The target is a DUF1653 domain-containing protein from Oscillospiraceae.

Target sequence (its residues carry no prefix below): MAGRRICAGYYRRYDGKTVYVISTATDADTGEEIVIWTTYPFADVPRYCTSSKKSFCSFMEVNGERRAKYKRLMNMKISEAAIERLEDEGFRGPVRKRHCR

Starting antibody Fv (heavy chain H: and light chain L:, each numbered sequentially): VH: QVQLQQSGPELVRPGVSVKISCKGSGHTFTEYYMHWVRQSHVKSLEWIGVIDPDNGDTNYNQRFKGKATMTVDKSSSTAYLELARLTSEDSAIYYCSRRDYTRHILLDYWGQGTTLTVSS VL: DIMLTQSPLSLPVSLGDQASISCRSSQGVVEEFGVTYLEWYLQKPGQSPKLLIYKNSERYSGVPDRFSGSGSGTDFILKISRVEAEDLGVYYCFQTHGEIETFGGGTKLEIK

Co-folded model of the target and the binder:
Amino acid sequence: MAGRRICAGYYRRYDGKTVYVISTATDADTGEEIVIWTTYPFADVPRYCTSSKKSFCSFMEVNGERRAKYKRLMNMKISEAAIERLEDEGFRGPVRKRHCR
Amino acid sequence: QVQLQQSGPELVRPGVSVKISCKGSGHTFTEYYMHWVRQSHVKSLEWIGVIDPDNGDTNYNQRFKGKATMTVDKSSSTAYLELARLTSEDSAIYYCSRRDYTRHILLDYWGQGTTLTVSS
Amino acid sequence: DIMLTQSPLSLPVSLGDQASISCRSSQGVVEEFGVTYLEWYLQKPGQSPKLLIYKNSERYSGVPDRFSGSGSGTDFILKISRVEAEDLGVYYCFQTHGEIETFGGGTKLEIK
């Protein structure tokens, strides 16, 4: 689990909300991998959040069942307008490439 | 010349498992999601699930959880569908199909199909 | 559950007729930032399905312009302006809503 590559794209969070993962990064102070994501629907003023990769890939119990904290929504595709918006804010390359190609 | 070549027909008894293969050629195997679909006389086409051949991530139709297991072998450019505890209701033609999500195409190329017959 | 309901189940035609095939989704499936992810396939006897239309209205490479797709919300239509013998077979619609992918039940286009 910890070695899993985190693809850019949409994820369903355990609470039912949807987020868009933009990329991963390395925390320069700790060396820890982090996951960078934003809310879906995309807000007019973007809000960018981070989670450690370890926490992002972890499991939790919901009503006695083990559930992944985030589940990849492989069939959901980011729109061109959303890509352009993210690029205007400095997120290039990753959102235009097919990250899990 | 994208081609998806599936393994040959299977005739099996109830209760066993079978593993169907789908070998991709003419494209970079890890760049395209692979989908599995079955076609029965009764239910027509049903989506089974999708696998990302680059990292093995999967999404399953809830109806096939516990029945179907999708895997890939990147070194042979081959996707696999394993079906467990077969019953006559699993008799169908099973297809692999490729997604090109960068062009917003859901299923652009299909394998030739693998006929599975489960009979007692 | 999201269901795609096709009608009619069987569509007898004469060559040269116009044909319309309906696909209705039980839920409106494109909510935001929307590309309409609806496709149409033709399956001829003994063959695997072949892509005709993607994104609701875009013809795939090599598909004749007598095929057109339209619709929005929950109601989608494939039209064939002049049926030819090569168009005979079973037509399926297919949709994604991000987690579940669903096929329609099929419409058989056949000579009357």

All structures and binding changes described here are computed predictions, not measurements.

Q: Is binding predicted to be lost with H:N59F/L:E101W?

A: Yes, it declines sharply. In the starting design, H:Asn59 in CDR-H2 hydrogen-bonds to the backbone of the target's Arg72 and Met74, while L:Glu101 in CDR-L3 hydrogen-bonds to Asn75. The variant has no reliable pose, but bulky rings probably suit these close polar contacts poorly. The starting design remains the current lead.

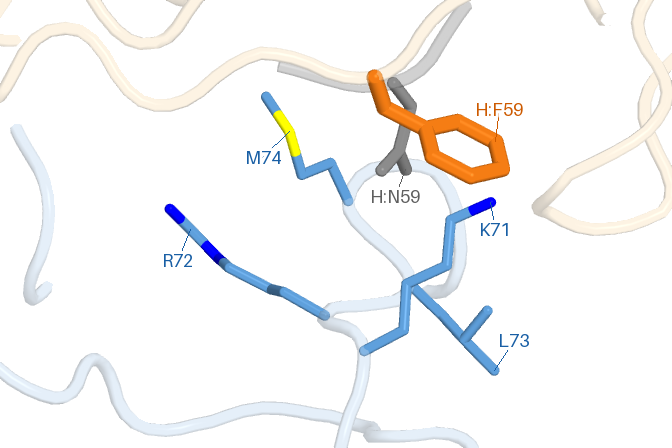
H:N59F near the target's Arg72 and Met74, with the old side chain gray, the new one orange and target residues blue. Dashes in these pictures mark polar contacts in a single prediction; the text follows the consensus of the predictions, so the two can differ.

Q: Does H:I51Y/L:F33Q confer improved recognition of the target in the model?

A: No, predicted recognition worsens. Position H:51 in CDR-H2 only grazes Met74 with either side chain. In CDR-L1, L:Phe33 rests on Ser79, whereas glutamine hydrogen-bonds to Ser79 and the Ala82 backbone. Elsewhere, H:Asn59 loses its bond to the Met74 backbone. The new bonds may not repay that loss and the removal of an aromatic surface.

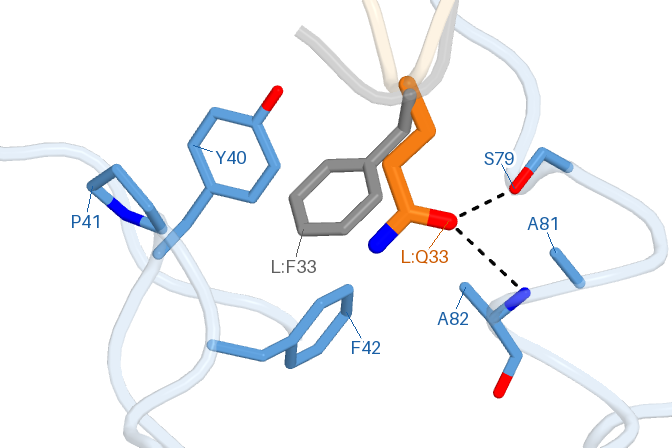
L:F33Q beside the target's Ser79, Ala81 and Ala82.

Q: Imagine the current lead changed only by H:H35T/H:V50W/H:D57Y. How would its predicted affinity compare?

A: It is much lower. H:His35 in CDR-H1 hardly reaches Asn75, but in CDR-H2, H:Val50 sits against Met74 and H:Asp57 forms a salt bridge with Arg72. Tyrosine cannot supply that charge, and tryptophan may crowd Met74. With no dependable pose, these remain inferences.

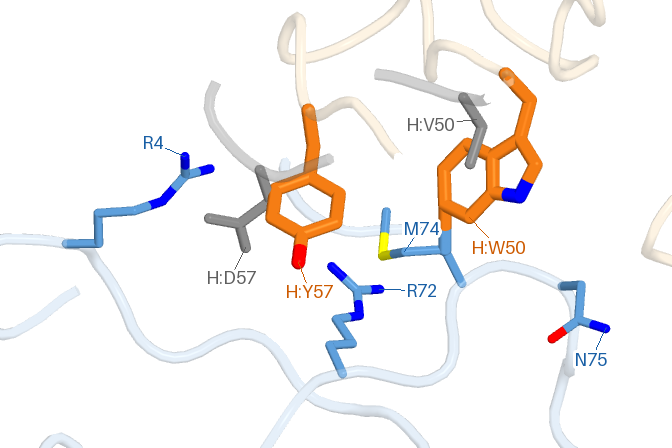
H:D57Y and H:V50W around the target's Arg72, Met74 and Asn75.

Q: Is binding expected to suffer with H:D52N/H:T58P/L:E101H?

A: Yes, severely, and the model finds no convincing complex. H:Asp52 is another CDR-H2 partner of Arg72, and asparagine keeps its shape but removes its charge. H:Thr58 is marginal to Met74, though proline could distort the backbone beside H:Asn59. Histidine at L:101 also alters the contact with Asn75, so no single replacement can be blamed.

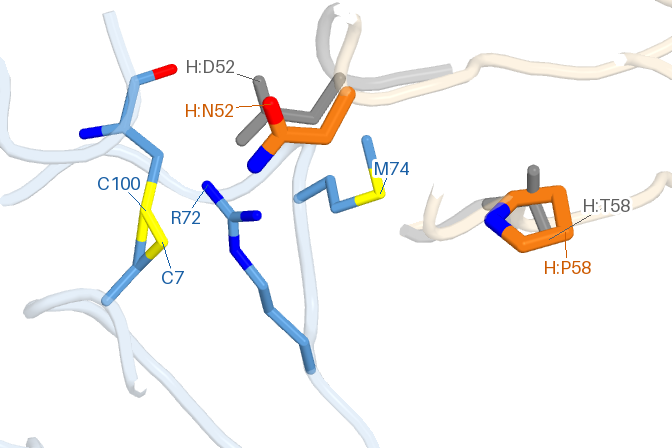
H:D52N and H:T58P near the target's Arg72 and Met74.

Q: Does H:D54G/H:D57L/L:E99D improve predicted recognition?

A: No, it becomes far worse, leaving the pose uncertain. All three original residues form salt bridges: H:Asp54 in CDR-H2 with Arg5, H:Asp57 with Arg72, and L:Glu99 in CDR-L3 with Arg12. The light-chain replacement only shortens an acid, so removing two negative charges from the heavy chain seems the likelier cause.

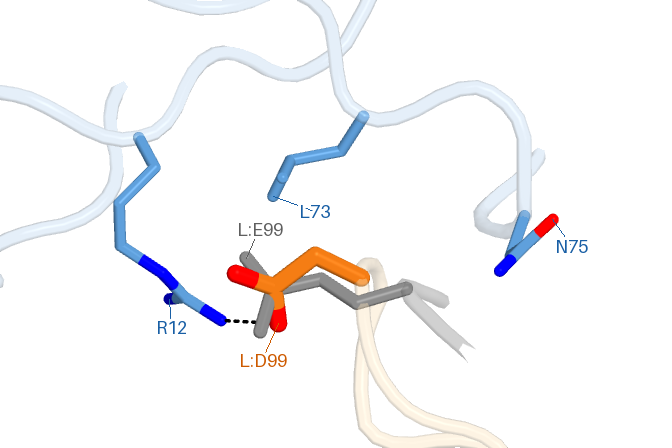
L:E99D beside the target's Arg12 and Leu73.

Q: Suppose the current lead carries H:V50L/L:F33L/L:E99D. How does its modelled affinity compare?

A: It is lower. H:Leu50 keeps valine's contact with Met74 and adds Asn75. L:Leu33 leaves Ser79 for Phe42 and Ala82, while L:Asp99 retains both the Arg12 salt bridge and the contact with Leu73. These reasonable-looking contacts do not explain the decline.

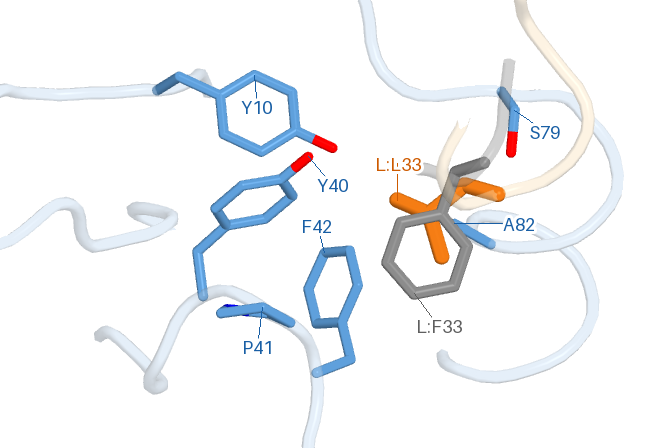
L:F33L among the target's Phe42, Ser79 and Ala82.

Q: Is predicted binding lost with H:Y32K/H:D57N/H:Y101F?

A: Yes, it falls steeply, and no trustworthy pose emerges. H:Tyr32 in CDR-H1 has no consistent target contact, and phenylalanine preserves the ring that H:Tyr101 in CDR-H3 lays against Lys77. Adding lysine while neutralizing H:Asp57, however, makes the binder more positive, which probably sits badly with this arginine-rich surface.

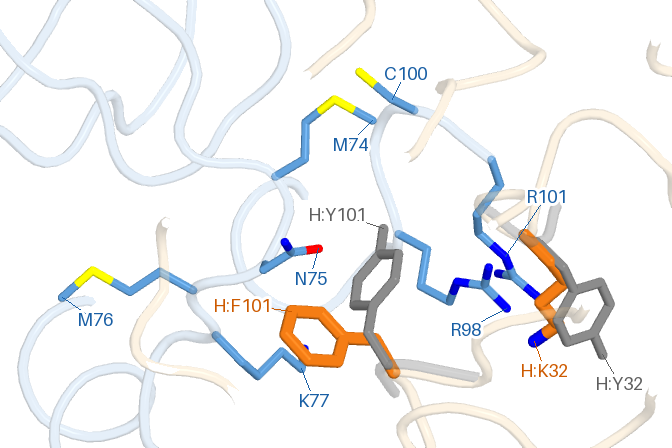
H:Y101F and H:Y32K near the target's Lys77 and Arg98.

Q: Does the model recognize a better binder in H:E31Y/H:Y33I/H:D57W?

A: No, predicted binding is much worse. In CDR-H1, H:Glu31 merely brushes Arg98, but H:Tyr33 hydrogen-bonds to Arg72 and leans on Met74. Isoleucine cannot make that bond, and tryptophan cannot replace the H:Asp57 salt bridge. The pose is unresolved, plausibly because Arg72 loses two partners at once.

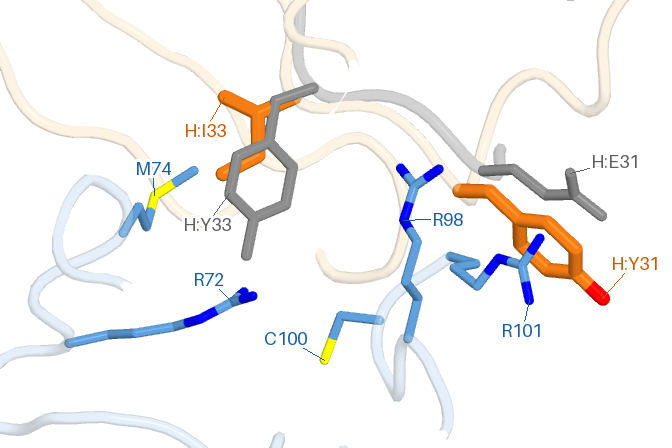
H:Y33I and H:E31Y near the target's Arg72, Met74 and Arg98.

Q: Picture a version that differs only by H:I51W/L:E99Y. What happens to its expected affinity?

A: It drops far below that of the current lead, with no credible pose. L:Glu99 pairs with Arg12 and lies against Leu73, and tyrosine gives up the charge needed for that pairing. H:Ile51 scarcely meets the target, so tryptophan there might instead disturb the support for CDR-H2.

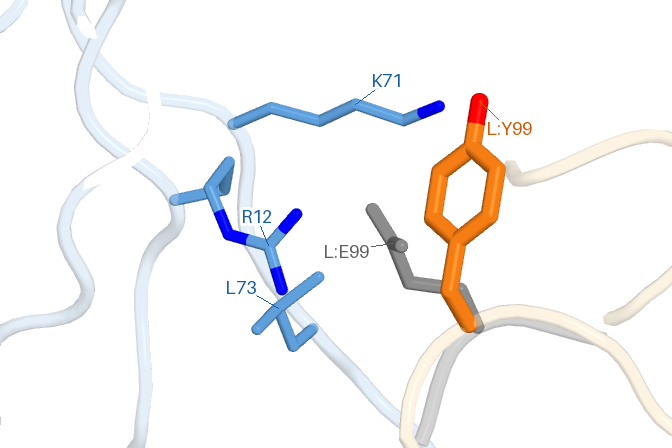
L:E99Y beside the target's Arg12, Lys71 and Leu73.

Q: Is binding predicted to weaken with H:M34I/H:N55D/L:G98S?

A: Yes, greatly, and the model cannot place the binder with confidence. H:Met34 in CDR-H1 makes no lasting contact. H:Asn55 in CDR-H2 only skirts Arg5 and Arg72, and L:Gly98 in CDR-L3 skims Leu73, Asn75 and Met76. Such faint contacts leave the result unexplained, but an extra acid near arginines is evidently no guarantee of improvement.

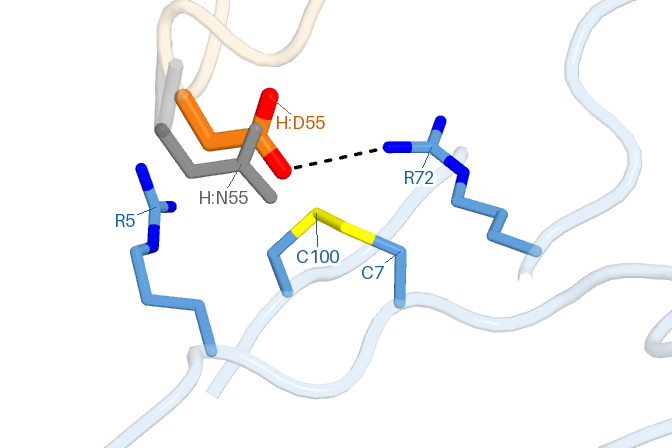
H:N55D near the target's Arg5, Cys7 and Arg72.

Q: Does H:D57Y/L:E101Y confer better predicted recognition?

A: No, recognition worsens, and the pose is again doubtful. Tyrosines displace the acids that bond to Arg72 and Asn75. Every replacement of H:Asp57 so far removes its charge and accompanies a decline. This suggests that the salt bridge matters, although the position is never changed alone.

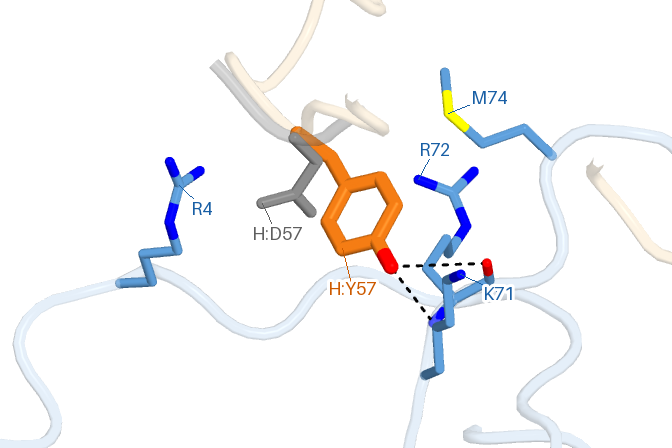
H:D57Y beside the target's Arg72 and Met74.

Q: Imagine the current lead with only H:E31Y/L:G98S. How would its computed affinity compare?

A: It is roughly unchanged. H:Tyr31 settles against Arg98, which glutamate hardly reaches, and L:Ser98 just grazes Asn75. L:Glu99 trades its Arg12 salt bridge for bonds to the Met74 and Asn75 backbone, while H:Asn59 loses its bond to Met74. Gains and losses appear to cancel, hinting that the earlier designs containing these replacements suffer from their other changes. The starting design is still the current lead.

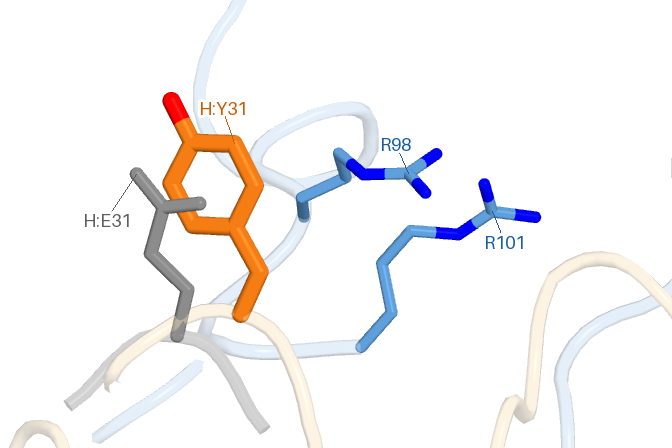
H:E31Y beside the target's Arg98 and Arg101.

Q: Is binding lost in the model with H:I105T/L:E32D?

A: No, predicted binding is gained. In CDR-L1, L:Glu32 barely reaches Tyr40, whereas the shorter aspartate nestles against Tyr40 and Pro41 and hydrogen-bonds to the Phe42 backbone. Position H:105 in CDR-H3 makes no steady contact before or after. Elsewhere, H:Asp52 and H:Asp54 engage Arg98, while two hydrogen bonds to Asn75 disappear. The closer CDR-L1 fit is a plausible cause, though the replacements are not tested separately. Both enter the current lead.

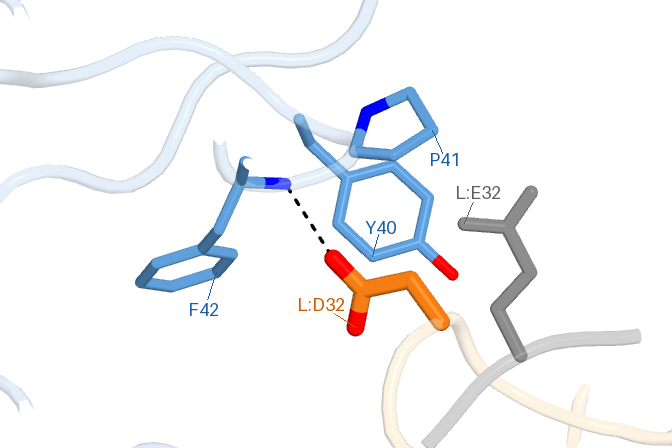
L:E32D beside the target's Tyr40, Pro41 and Phe42.

Q: Does H:Y101R/H:T102Y improve the modelled recognition of the target?

A: Yes, recognition improves. In the current lead, H:Tyr101 rests on Arg98 and its CDR-H3 neighbour H:Thr102 has no stable contact. The new H:Tyr102 lies against Lys97 and His99, offering a broad ring to their side chains. H:Arg101 comes close to the like-charged Arg72, and the CDR-H2 salt bridges to Arg98 are lost. The added packing may outweigh these costs, but neither replacement is isolated. Both are carried forward.

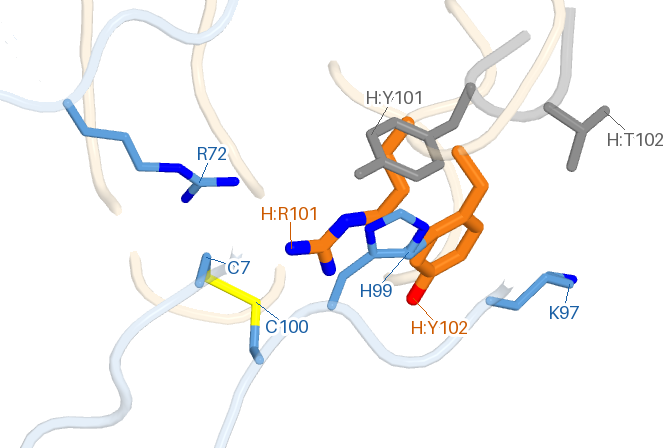
H:T102Y and H:Y101R near the target's Arg72, Lys97 and His99.

Q: Consider a version of the current lead with H:N59Y/L:D32M. Where does its predicted affinity stand?

A: It is much lower, and no reliable pose is found. H:Asn59 bonds to the backbone of Arg72 and Met74, and L:Asp32 to that of Phe42. Tyrosine probably cannot match the first geometry, and methionine is a poor hydrogen-bond partner. Both designs with a ring at H:59 fare badly, consistent with a need for a small polar side chain.

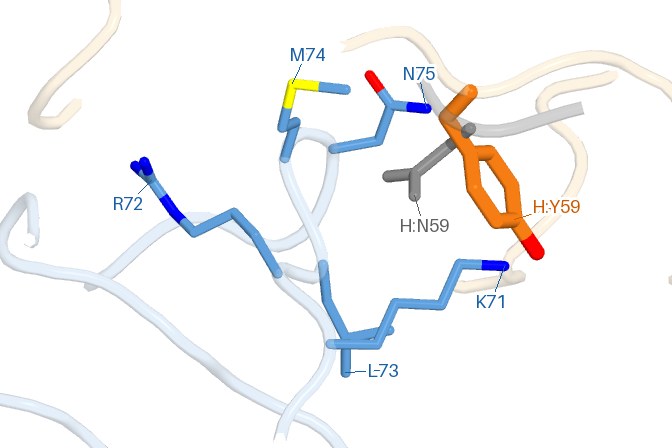
H:N59Y beside the target's Arg72, Leu73 and Met74.

Q: Is binding predicted to be lost with L:E31M/L:Y37F/L:G98M?

A: No, it is gained. In CDR-L1, L:Glu31 gives up a hydrogen bond to Ser79, and methionine instead packs against Tyr40 and Met76. L:Met98 reaches those same residues and Thr18, where glycine offers almost nothing. L:Phe37, also in CDR-L1, keeps tyrosine's contact with Lys77 and adds Ser79. L:Glu39 takes over from L:Glu101 as the salt-bridge partner of Lys77, and L:Glu99 loses a bridge to Lys71. Flexible nonpolar side chains covering Tyr40 and Met76 probably help, but the credit belongs to the set. All three join the current lead.

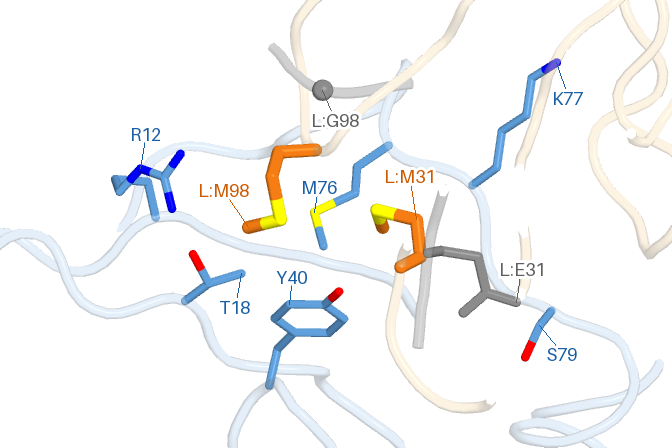
L:G98M and L:E31M around the target's Thr18, Tyr40 and Met76.

The best design overall combines H:Y101R/H:T102Y/H:I105T with L:E31M/L:E32D/L:Y37F/L:G98M. It has a confidently modelled interface and is predicted to bind far better than the starting design.

Final sequence: VH: QVQLQQSGPELVRPGVSVKISCKGSGHTFTEYYMHWVRQSHVKSLEWIGVIDPDNGDTNYNQRFKGKATMTVDKSSSTAYLELARLTSEDSAIYYCSRRDRYRHTLLDYWGQGTTLTVSS VL: DIMLTQSPLSLPVSLGDQASISCRSSQGVVMDFGVTFLEWYLQKPGQSPKLLIYKNSERYSGVPDRFSGSGSGTDFILKISRVEAEDLGVYYCFQTHMEIETFGGGTKLEIK

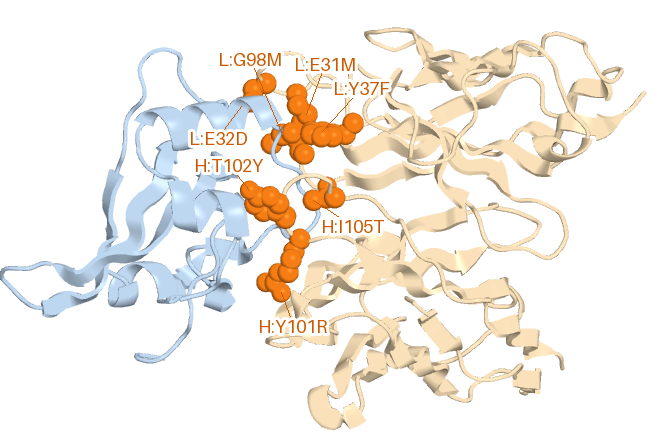
The whole final complex, with the target pale blue, the binder pale orange and the side chains that differ from the start shown as orange spheres.

The predictions favor a binder that preserves its hold on the target's stretch from Arg72 to Asn75. Arg72 takes acids at H:52 and H:57 and a hydrogen bond from H:Tyr33. Met74 lies against H:Tyr33 and the compact H:Val50, while H:Asn59 bonds to the target backbone. Acids at H:54, L:99 and L:39 meet Arg5, Arg12 and Lys77, respectively.

Around that core, the predictions favor added packing: methionines at L:31 and L:98 over Tyr40 and Met76, a short aspartate at L:32 against the Tyr40 to Phe42 loop, and aromatic rings at L:33 by Phe42 and Ala82, at L:37 by Lys77 and at H:102 by Lys97.

They disfavor neutralizing the CDR-H2 acids, putting bulky rings at H:50, H:51, H:57, H:59, L:99 or L:101, and trading away L:Phe33. Because every design changes several residues, these preferences are inferred from combinations and remain less certain for any single position.